User: The target is a SnoaL-like polyketide cyclase from Actinomycetota, possibly just one domain of it, and the binder is a 69-residue minibinder.

Target: MNDHTSPSSPVFGTAAMLVTAFYTDLWNRWDDRAVDSVLAPDFAFRGSLGTQTRGRDEWRRYRDLIRAGSSDFHNEVVALLVDPVVEEGQERAAARLLYTGTHDGTLAGVPASGRRFAYAGGAFFTIGRGQLTSAWVLGDLVGLHAQLNGDI

Starting binder: SEERKKYAKETADVLLNLFFSEFNFLIKAKKEAIESGGSEEEIKEIEEEYSDALKYLPMFLKIFFRNLQ

In silico complex, binder last:
Amino acid sequence: MNDHTSPSSPVFGTAAMLVTAFYTDLWNRWDDRAVDSVLAPDFAFRGSLGTQTRGRDEWRRYRDLIRAGSSDFHNEVVALLVDPVVEEGQERAAARLLYTGTHDGTLAGVPASGRRFAYAGGAFFTIGRGQLTSAWVLGDLVGLHAQLNGDI
Amino acid sequence: SEERKKYAKETADVLLNLFFSEFNFLIKAKKEAIESGGSEEEIKEIEEEYSDALKYLPMFLKIFFRNLQ
Repeated sequence: MNDHTSPSSPVFGTAAMLVTAFYTDLWNRWDDRAVDSVLAPDFAFRGSLGTQTRGRDEWRRYRDLIRAGSSDFHNEVVALLVDPVVEEGQERAAARLLYTGTHDGTLAGVPASGRRFAYAGGAFFTIGRGQLTSAWVLGDLVGLHAQLNGDI
Repeated sequence: SEERKKYAKETADVLLNLFFSEFNFLIKAKKEAIESGGSEEEIKEIEEEYSDALKYLPMFLKIFFRNLQ
């Protein structure tokens, strides 16, 4: 495990600051520069579409796969609940998400349709040593697939 | 405050519905895999997803209740 930080790294913030950076910078701006400061080296991820990744590089490749399926994929944090209790040196948070985008490539196994979509999500985070150590995400996949297939 | 409680409750309702949808989906997926002669590996993956969801539900409930203060 690499446990040093670069002198140029931002000051590690609260759970709210890390979750905000995860969505605003890493997802919504596709910004690779913040990956090492926001994500732990062994970051465990399960995305809203069910894909699991381990580590920064696998997560980055998954994010880019989503971008290929929807170039304007956007994560709106509708609500954020931060656990006021820190247990075993680990902070926790839950977020309510609204995901939106244009279906302009293969997404969730469905070839591009050109349709707009919006679906709800829920994400659960753990934070350790000033970085996200895990994110586990549920999405309304039934609603998503219906929209991608033109059923609603 | 009452506003904070309403905010947390609305969020909990959405997230709980996502959990229930996931459990229902996984129960159905396992049944279909067994009925279609699915591999041991396929069934085990479904069971692991169910186990993961069971792990995360209490984490959510703990956060939710602590945010009612």

Where do they meet?

Expert: Two binder helices lie across the target's strands and nearby loops. The site includes the target's hydrophobic Leu81, Phe124, Trp136 and Leu138, along with charged residues such as Arg46, Asp83, Glu87 and Arg92. All structures and binding effects here come from calculation, not experiment.

User: Each candidate mutates the parent, the best binder so far. What does Y56F do?

Expert: The binder's Tyr56, in the second helix, rests against the target's Trp136. Without its hydroxyl, the candidate is a comparable predicted binder. Phe56 keeps Trp136 and reaches Phe124, suggesting that the hydroxyl adds little. The parent stays.

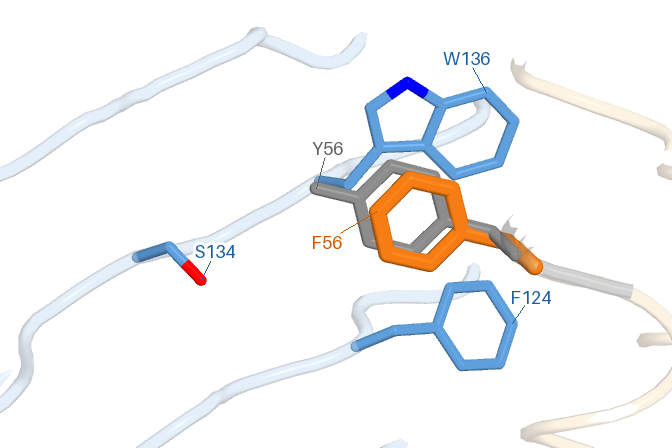
Y56F near the target's Phe124 and Trp136, with the old side chain gray, the new one orange and target residues blue. In every panel, a dashed line is a polar contact in that particular model; only those that persist from model to model count as bonds in the text.

User: And Y56L, replacing that ring on Trp136 with a branched side chain?

Expert: This is a poorer predicted binder. Leu56 touches the target's Phe124 and Trp136, but the binder's Phe19 and Ala53 both lose Trp136. Leucine's shape may disturb the packing around that ring.

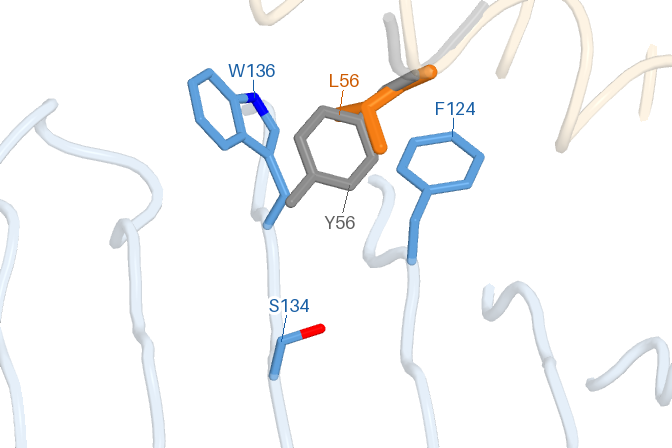
Y56L beside the target's Phe124 and Trp136.

User: What about E22R with F60Y?

Expert: In the first helix, Glu22 forms a salt bridge with the target's Arg46 and touches Leu138; in the second, Phe60 sits on Phe124. Predicted binding is essentially unchanged. Arg22 keeps Leu138 while bringing a like charge near Arg46, and Tyr60 keeps Phe124. The salt bridge may be dispensable, though the mutations could offset each other.

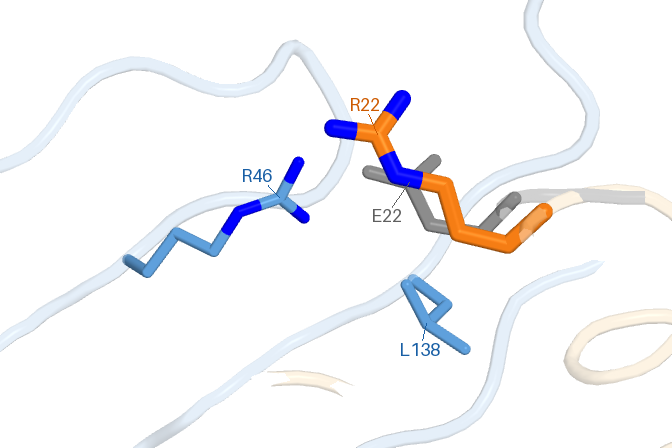
E22R with the target's Arg46 and Leu138.

User: How do Y7E and Y56M fare together?

Expert: Tyr7, early in the first helix, lies on the target's Ala79 and hydrogen-bonds to the Leu80 backbone, while Tyr56 meets Trp136. The result is an equivalent predicted binder. Glu7 only grazes the target's Val78 and Arg96, and Met56 contacts Phe124 and Trp136. Flexible methionine may fit where leucine does less well.

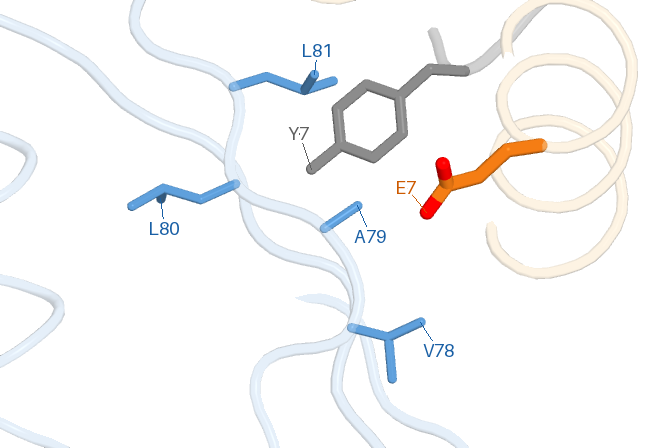
Y7E alongside the target's Val78, Ala79, Leu80 and Leu81.

User: What happens with F19Y and K62R?

Expert: Phe19, in the first helix, nestles among the target's Phe124, Trp136 and Leu138, and Lys62, in the second, pairs with Glu87. Together the mutations give a poorer predicted binder. Tyr19 loses Phe124, while Arg62 loses the salt bridge and approaches the target's Arg92. Either a hydroxyl in a hydrophobic patch or charge repulsion could be responsible.

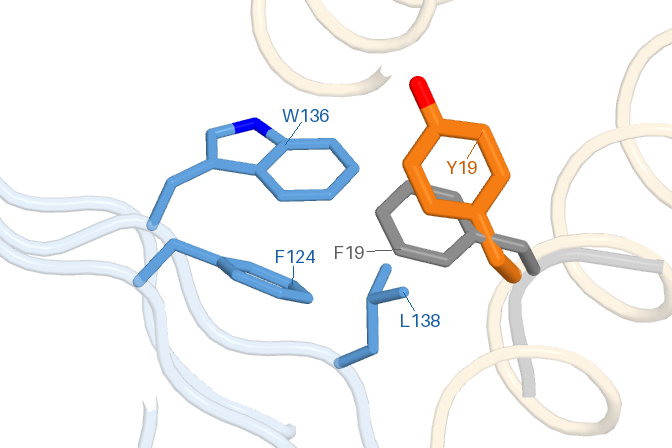
F19Y among the target's Phe124, Trp136 and Leu138.

User: What about R66W, near the end of the second helix?

Expert: Arg66 lies along a target loop, touching Pro84 and Val85 and forming salt bridges with Asp83 and Glu87. With tryptophan, the candidate is a poorer predicted binder. Trp66 retains only Pro84, so a bulky neutral ring seems ill suited to this acidic loop.

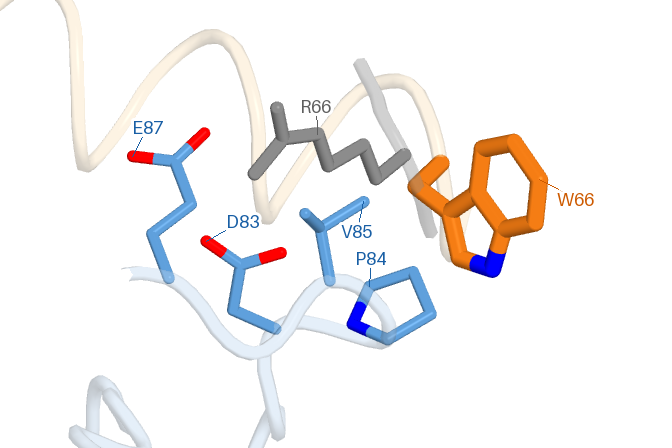
R66W at the target's Asp83, Pro84, Val85 and Glu87.

User: And L18E with D52N?

Expert: Leu18, in the first helix, covers the target's Gly121, Leu138 and Asp140, and Asp52, in the second, touches Trp136. This is a far poorer predicted binder, and it sits differently on the target. Glu18 merely brushes Leu138, Gly139 and Val142, and Asn52 has no lasting contact. Putting a negative charge on a largely nonpolar patch beside Asp140 is a plausible cause, though D52N may contribute.

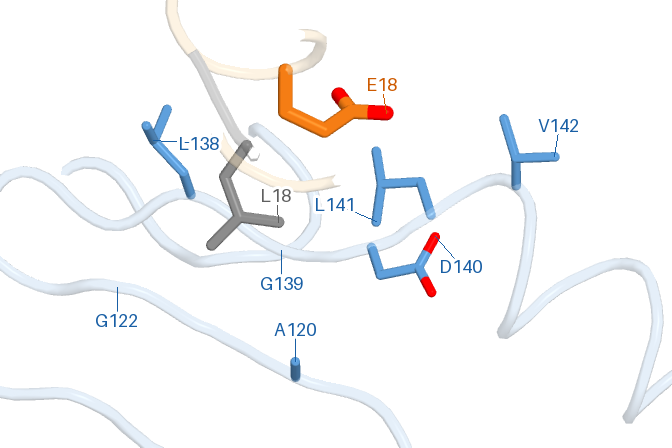
L18E near the target's Leu138, Gly139, Asp140 and Val142.

User: What does K9Y do?

Expert: Lys9, in the first helix, makes no steady contact with the target. The candidate is a better predicted binder and becomes the parent. Tyr9 makes no steady contact either. Elsewhere, the binder's Phe60 gains the target's Ala94, and Leu15 trades Gly122 for Arg96. The effect may be indirect; the contacts do not clearly explain it.

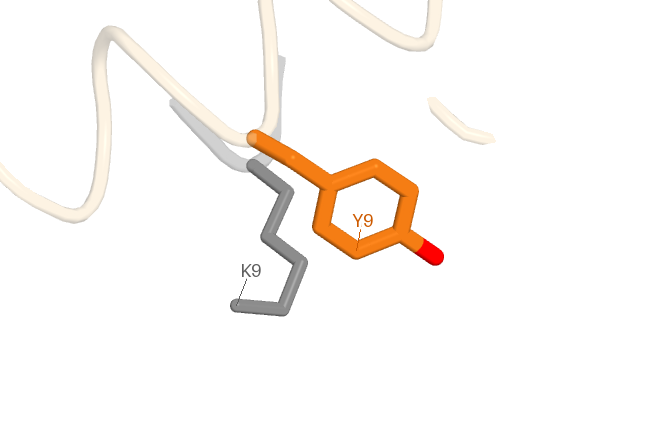
K9Y, with no target residue near enough to be drawn.

User: With Tyr9 in place, what about E22Y and R66V?

Expert: Glu22 pairs with the target's Arg46, and Arg66 with Asp83 and Glu87. Replacing both yields a similar predicted binder, so the parent stays. Tyr22 hydrogen-bonds to Arg46 and lies against Trp136 and Leu138, while Val66 touches Asp83. The added packing at position 22 may make up for the lost salt bridges.

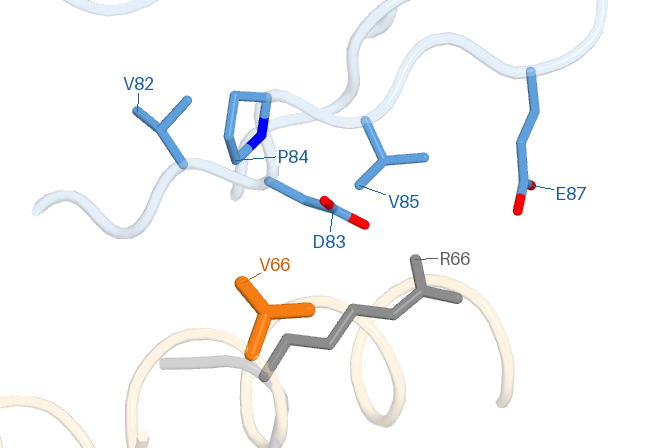
R66V by the target's Asp83, Pro84, Val85 and Glu87.

User: And A53L?

Expert: Ala53, in the second helix, touches the target's Trp136. Leucine makes neither a better nor a poorer predicted binder. It keeps Trp136 and adds Leu138, while the binder's Thr11 loses Arg96 and Glu49 loses a hydrogen bond to Gln52. There appears to be room here, but no net reward for filling it.

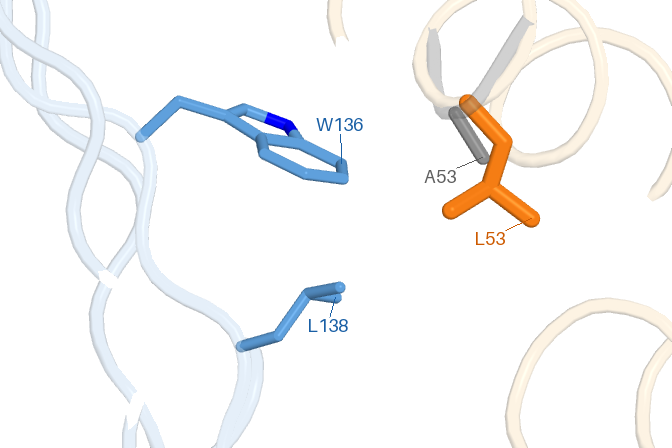
A53L next to the target's Trp136 and Leu138.

User: What comes of L18Y with I63F?

Expert: Leu18 sits on the target's Gly121, Leu138 and Asp140. Ile63, in the second helix, fits among Leu81, Asp83, Arg92, Ala93 and Ala94. The pair makes a much poorer predicted binder. Phe63 keeps those neighbors and adds Val82, but Tyr18 touches only Gly121 and Gly122, and the binder's Phe19 also loses Leu138. One or both rings may be too bulky for the helices to settle as before.

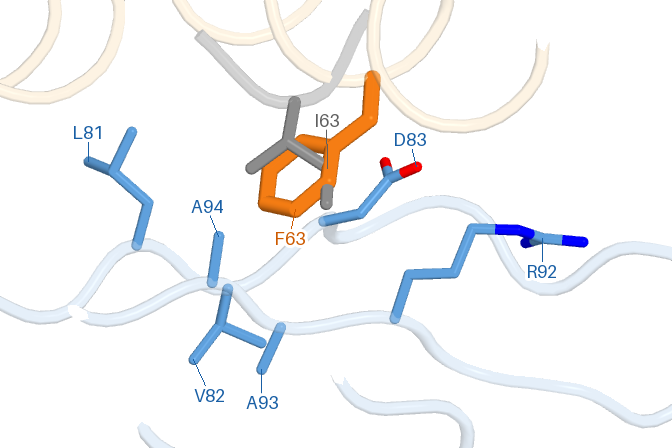
I63F amid the target's Leu81, Val82, Asp83, Arg92, Ala93 and Ala94.

User: How about E22V and R66S?

Expert: Glu22 again starts on the target's Arg46 and Leu138, and Arg66 on the acidic loop. The outcome is a poorer predicted binder. Val22 keeps only Leu138, Ser66 keeps only Pro84, and the binder's Lys62 comes near the target's Arg92. Unlike the tyrosine and valine pair, these short side chains seem to offer nothing in exchange for the salt bridges.

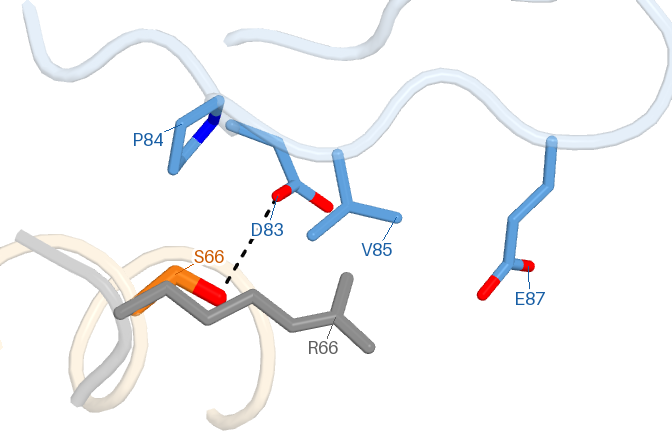
R66S facing the target's Asp83, Pro84, Val85 and Glu87.

User: What about Y56P and M59L?

Expert: In this parent, Tyr56 contacts the target's Phe124 and Trp136, and Met59, a turn along, contacts Arg92 and Phe124. This candidate is a poorer predicted binder. Pro56 keeps both rings, but Leu59 loses Phe124, the binder's Phe19 loses Trp136, and Glu49 loses its salt bridge to Arg46. Proline lacks a backbone hydrogen-bond donor and may distort the helix, though M59L could share the blame.

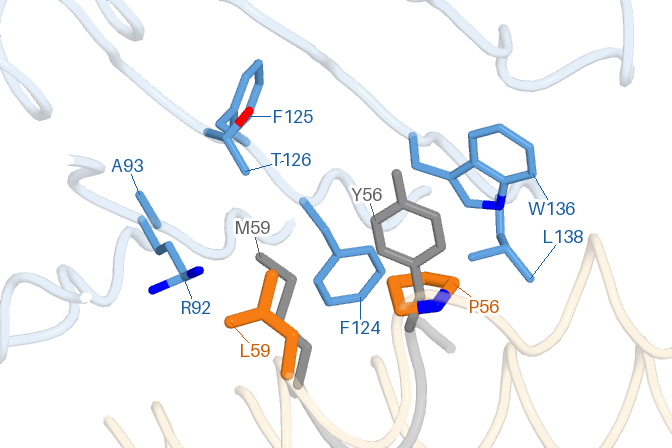
Y56P and M59L with the target's Arg92, Phe124 and Trp136.

User: What does E22K do by itself?

Expert: It reverses the charge of Glu22, which pairs with the target's Arg46 and touches Leu138. Predicted binding holds about level. Lys22 stays on Leu138 despite the like charge nearby. This salt bridge evidently matters little, perhaps because the binder's Glu49 also pairs with Arg46.

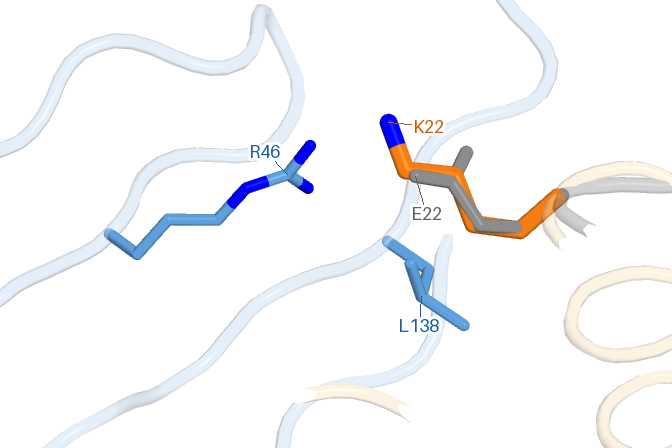
E22K beside the target's Arg46 and Leu138.

User: And P58G with F65R?

Expert: Pro58 and Phe65 are in the second helix, and neither touches the target steadily. The candidate is a better predicted binder and takes over as parent. Gly58 and Arg65 also lack steady contacts, and small shifts elsewhere, such as the binder's Thr11 trading the target's Arg96 for Leu81, offer no clear explanation. Removing a proline from a helix or a possibly exposed hydrophobic ring might help the fold, but neither mutation is tested alone.

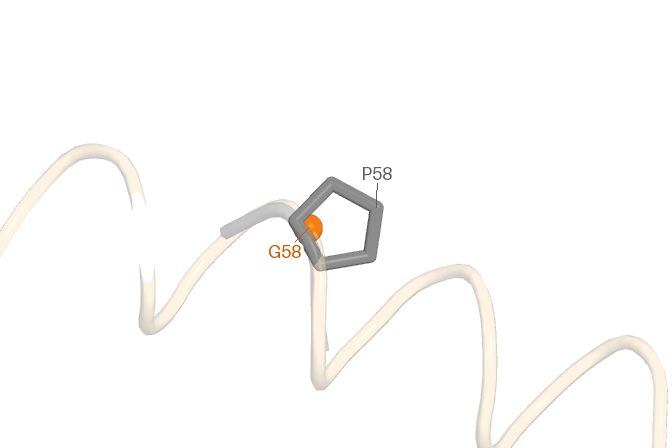
P58G, with no target residue within drawing range.

User: On that parent, what do I63M and N67P do?

Expert: Ile63 contacts the target's Leu81, Asp83, Arg92 and Ala93. Asn67, at the end of the same helix, touches Leu81 and hydrogen-bonds to the Val82 backbone. Changing both produces a far poorer predicted binder. Met63 keeps its neighbors and adds Ala94, whereas Pro67 loses hold of the target. The missing hydrogen bond or a distorted helix end is a likely cause, although I63M cannot be excluded.

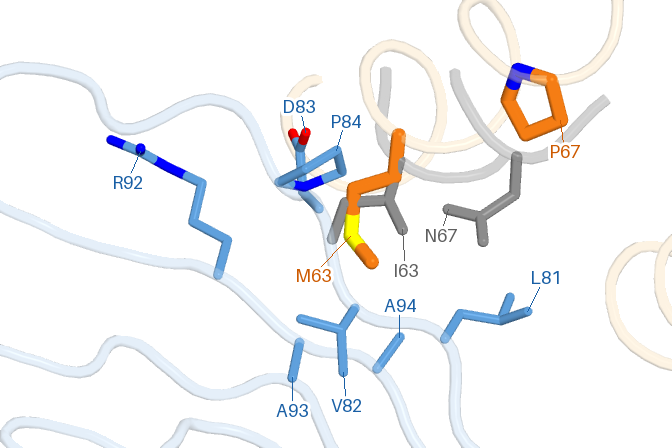
I63M and N67P near the target's Leu81, Val82, Asp83 and Arg92.

User: What about Y7E paired with Y56Q?

Expert: Here Tyr7 touches the target's Ala79 and Leu81 and hydrogen-bonds to the Leu80 backbone, while Tyr56 lies on Phe124 and Trp136. The candidate is about as good a predicted binder as the parent, which stays. Glu7 keeps only Ala79 and Gln56 only Trp136, while the binder's Lys62 pairs with Glu87. Neither aromatic ring appears essential.

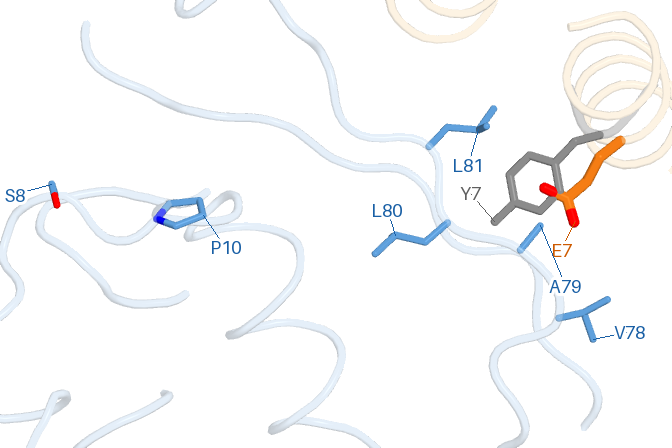
Y7E by the target's Ala79, Leu80 and Leu81.

User: And A53R with N67M?

Expert: Ala53 touches the target's Trp136, and Asn67 meets Leu81 and the Val82 backbone. This is a much poorer predicted binder. Arg53 stays on Trp136, but the binder's Glu49 loses its salt bridge with Arg46. Met67 keeps Leu81 without the hydrogen bond. Both mutations at position 67 lose that bond, which suggests it matters, but the new charge at position 53 may also hurt.

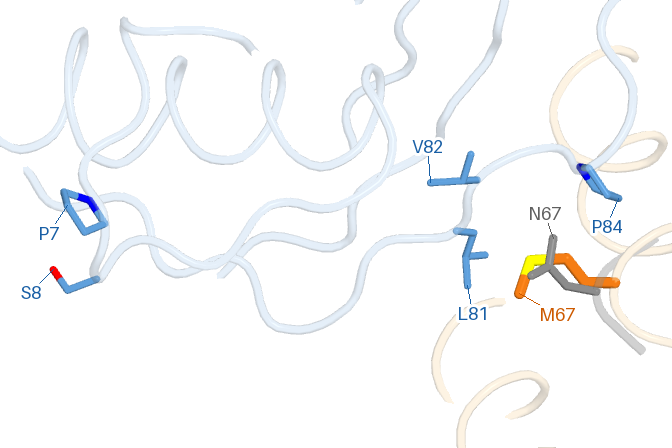
N67M with the target's Leu81, Val82 and Pro84.

User: Which design comes out best overall?

Expert: The one carrying K9Y, P58G and F65R. It is a far better predicted binder than the start, with a confidently modelled interface, although none of these residues steadily touches the target.

Final binder: SEERKKYAYETADVLLNLFFSEFNFLIKAKKEAIESGGSEEEIKEIEEEYSDALKYLGMFLKIFRRNLQ

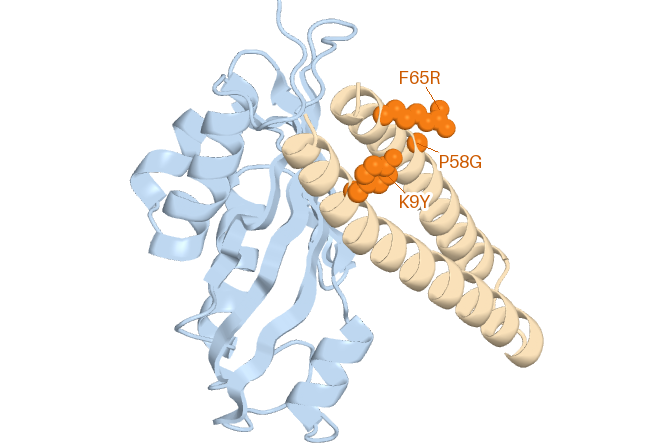
The final complex, with the target pale blue, the binder pale orange and side chains that differ from the start as orange spheres.

User: So what does this target want from a binder?

Expert: The predictions favor a hydrophobic core, with the binder's Leu15, Leu18, Phe19, Met59 and Phe60 spread over the target's Phe124, Leu138 and Trp136, and Ile63 against Leu81. At the edge, they favor Asn67 bonding to the Val82 backbone and Arg66 on the acidic loop, though valine there is tolerated alongside Tyr22. Much of this rests on paired mutations, and Leu15 is untested.

Position 22 accepts long side chains of either charge, position 53 accepts alanine or leucine, and position 56 accepts tyrosine or phenylalanine, or methionine or glutamine alongside Glu7. Positions away from the interface also deserve attention, since the predicted gains arise there.

The predictions argue against leucine at 56 and tryptophan at 66. With less certainty about the individual culprit, they also disfavor glutamate or tyrosine at 18, tyrosine at 19, arginine at 53 or 62, proline at 56, phenylalanine at 63, valine at 22 combined with serine at 66, and giving up the hydrogen bond from Asn67.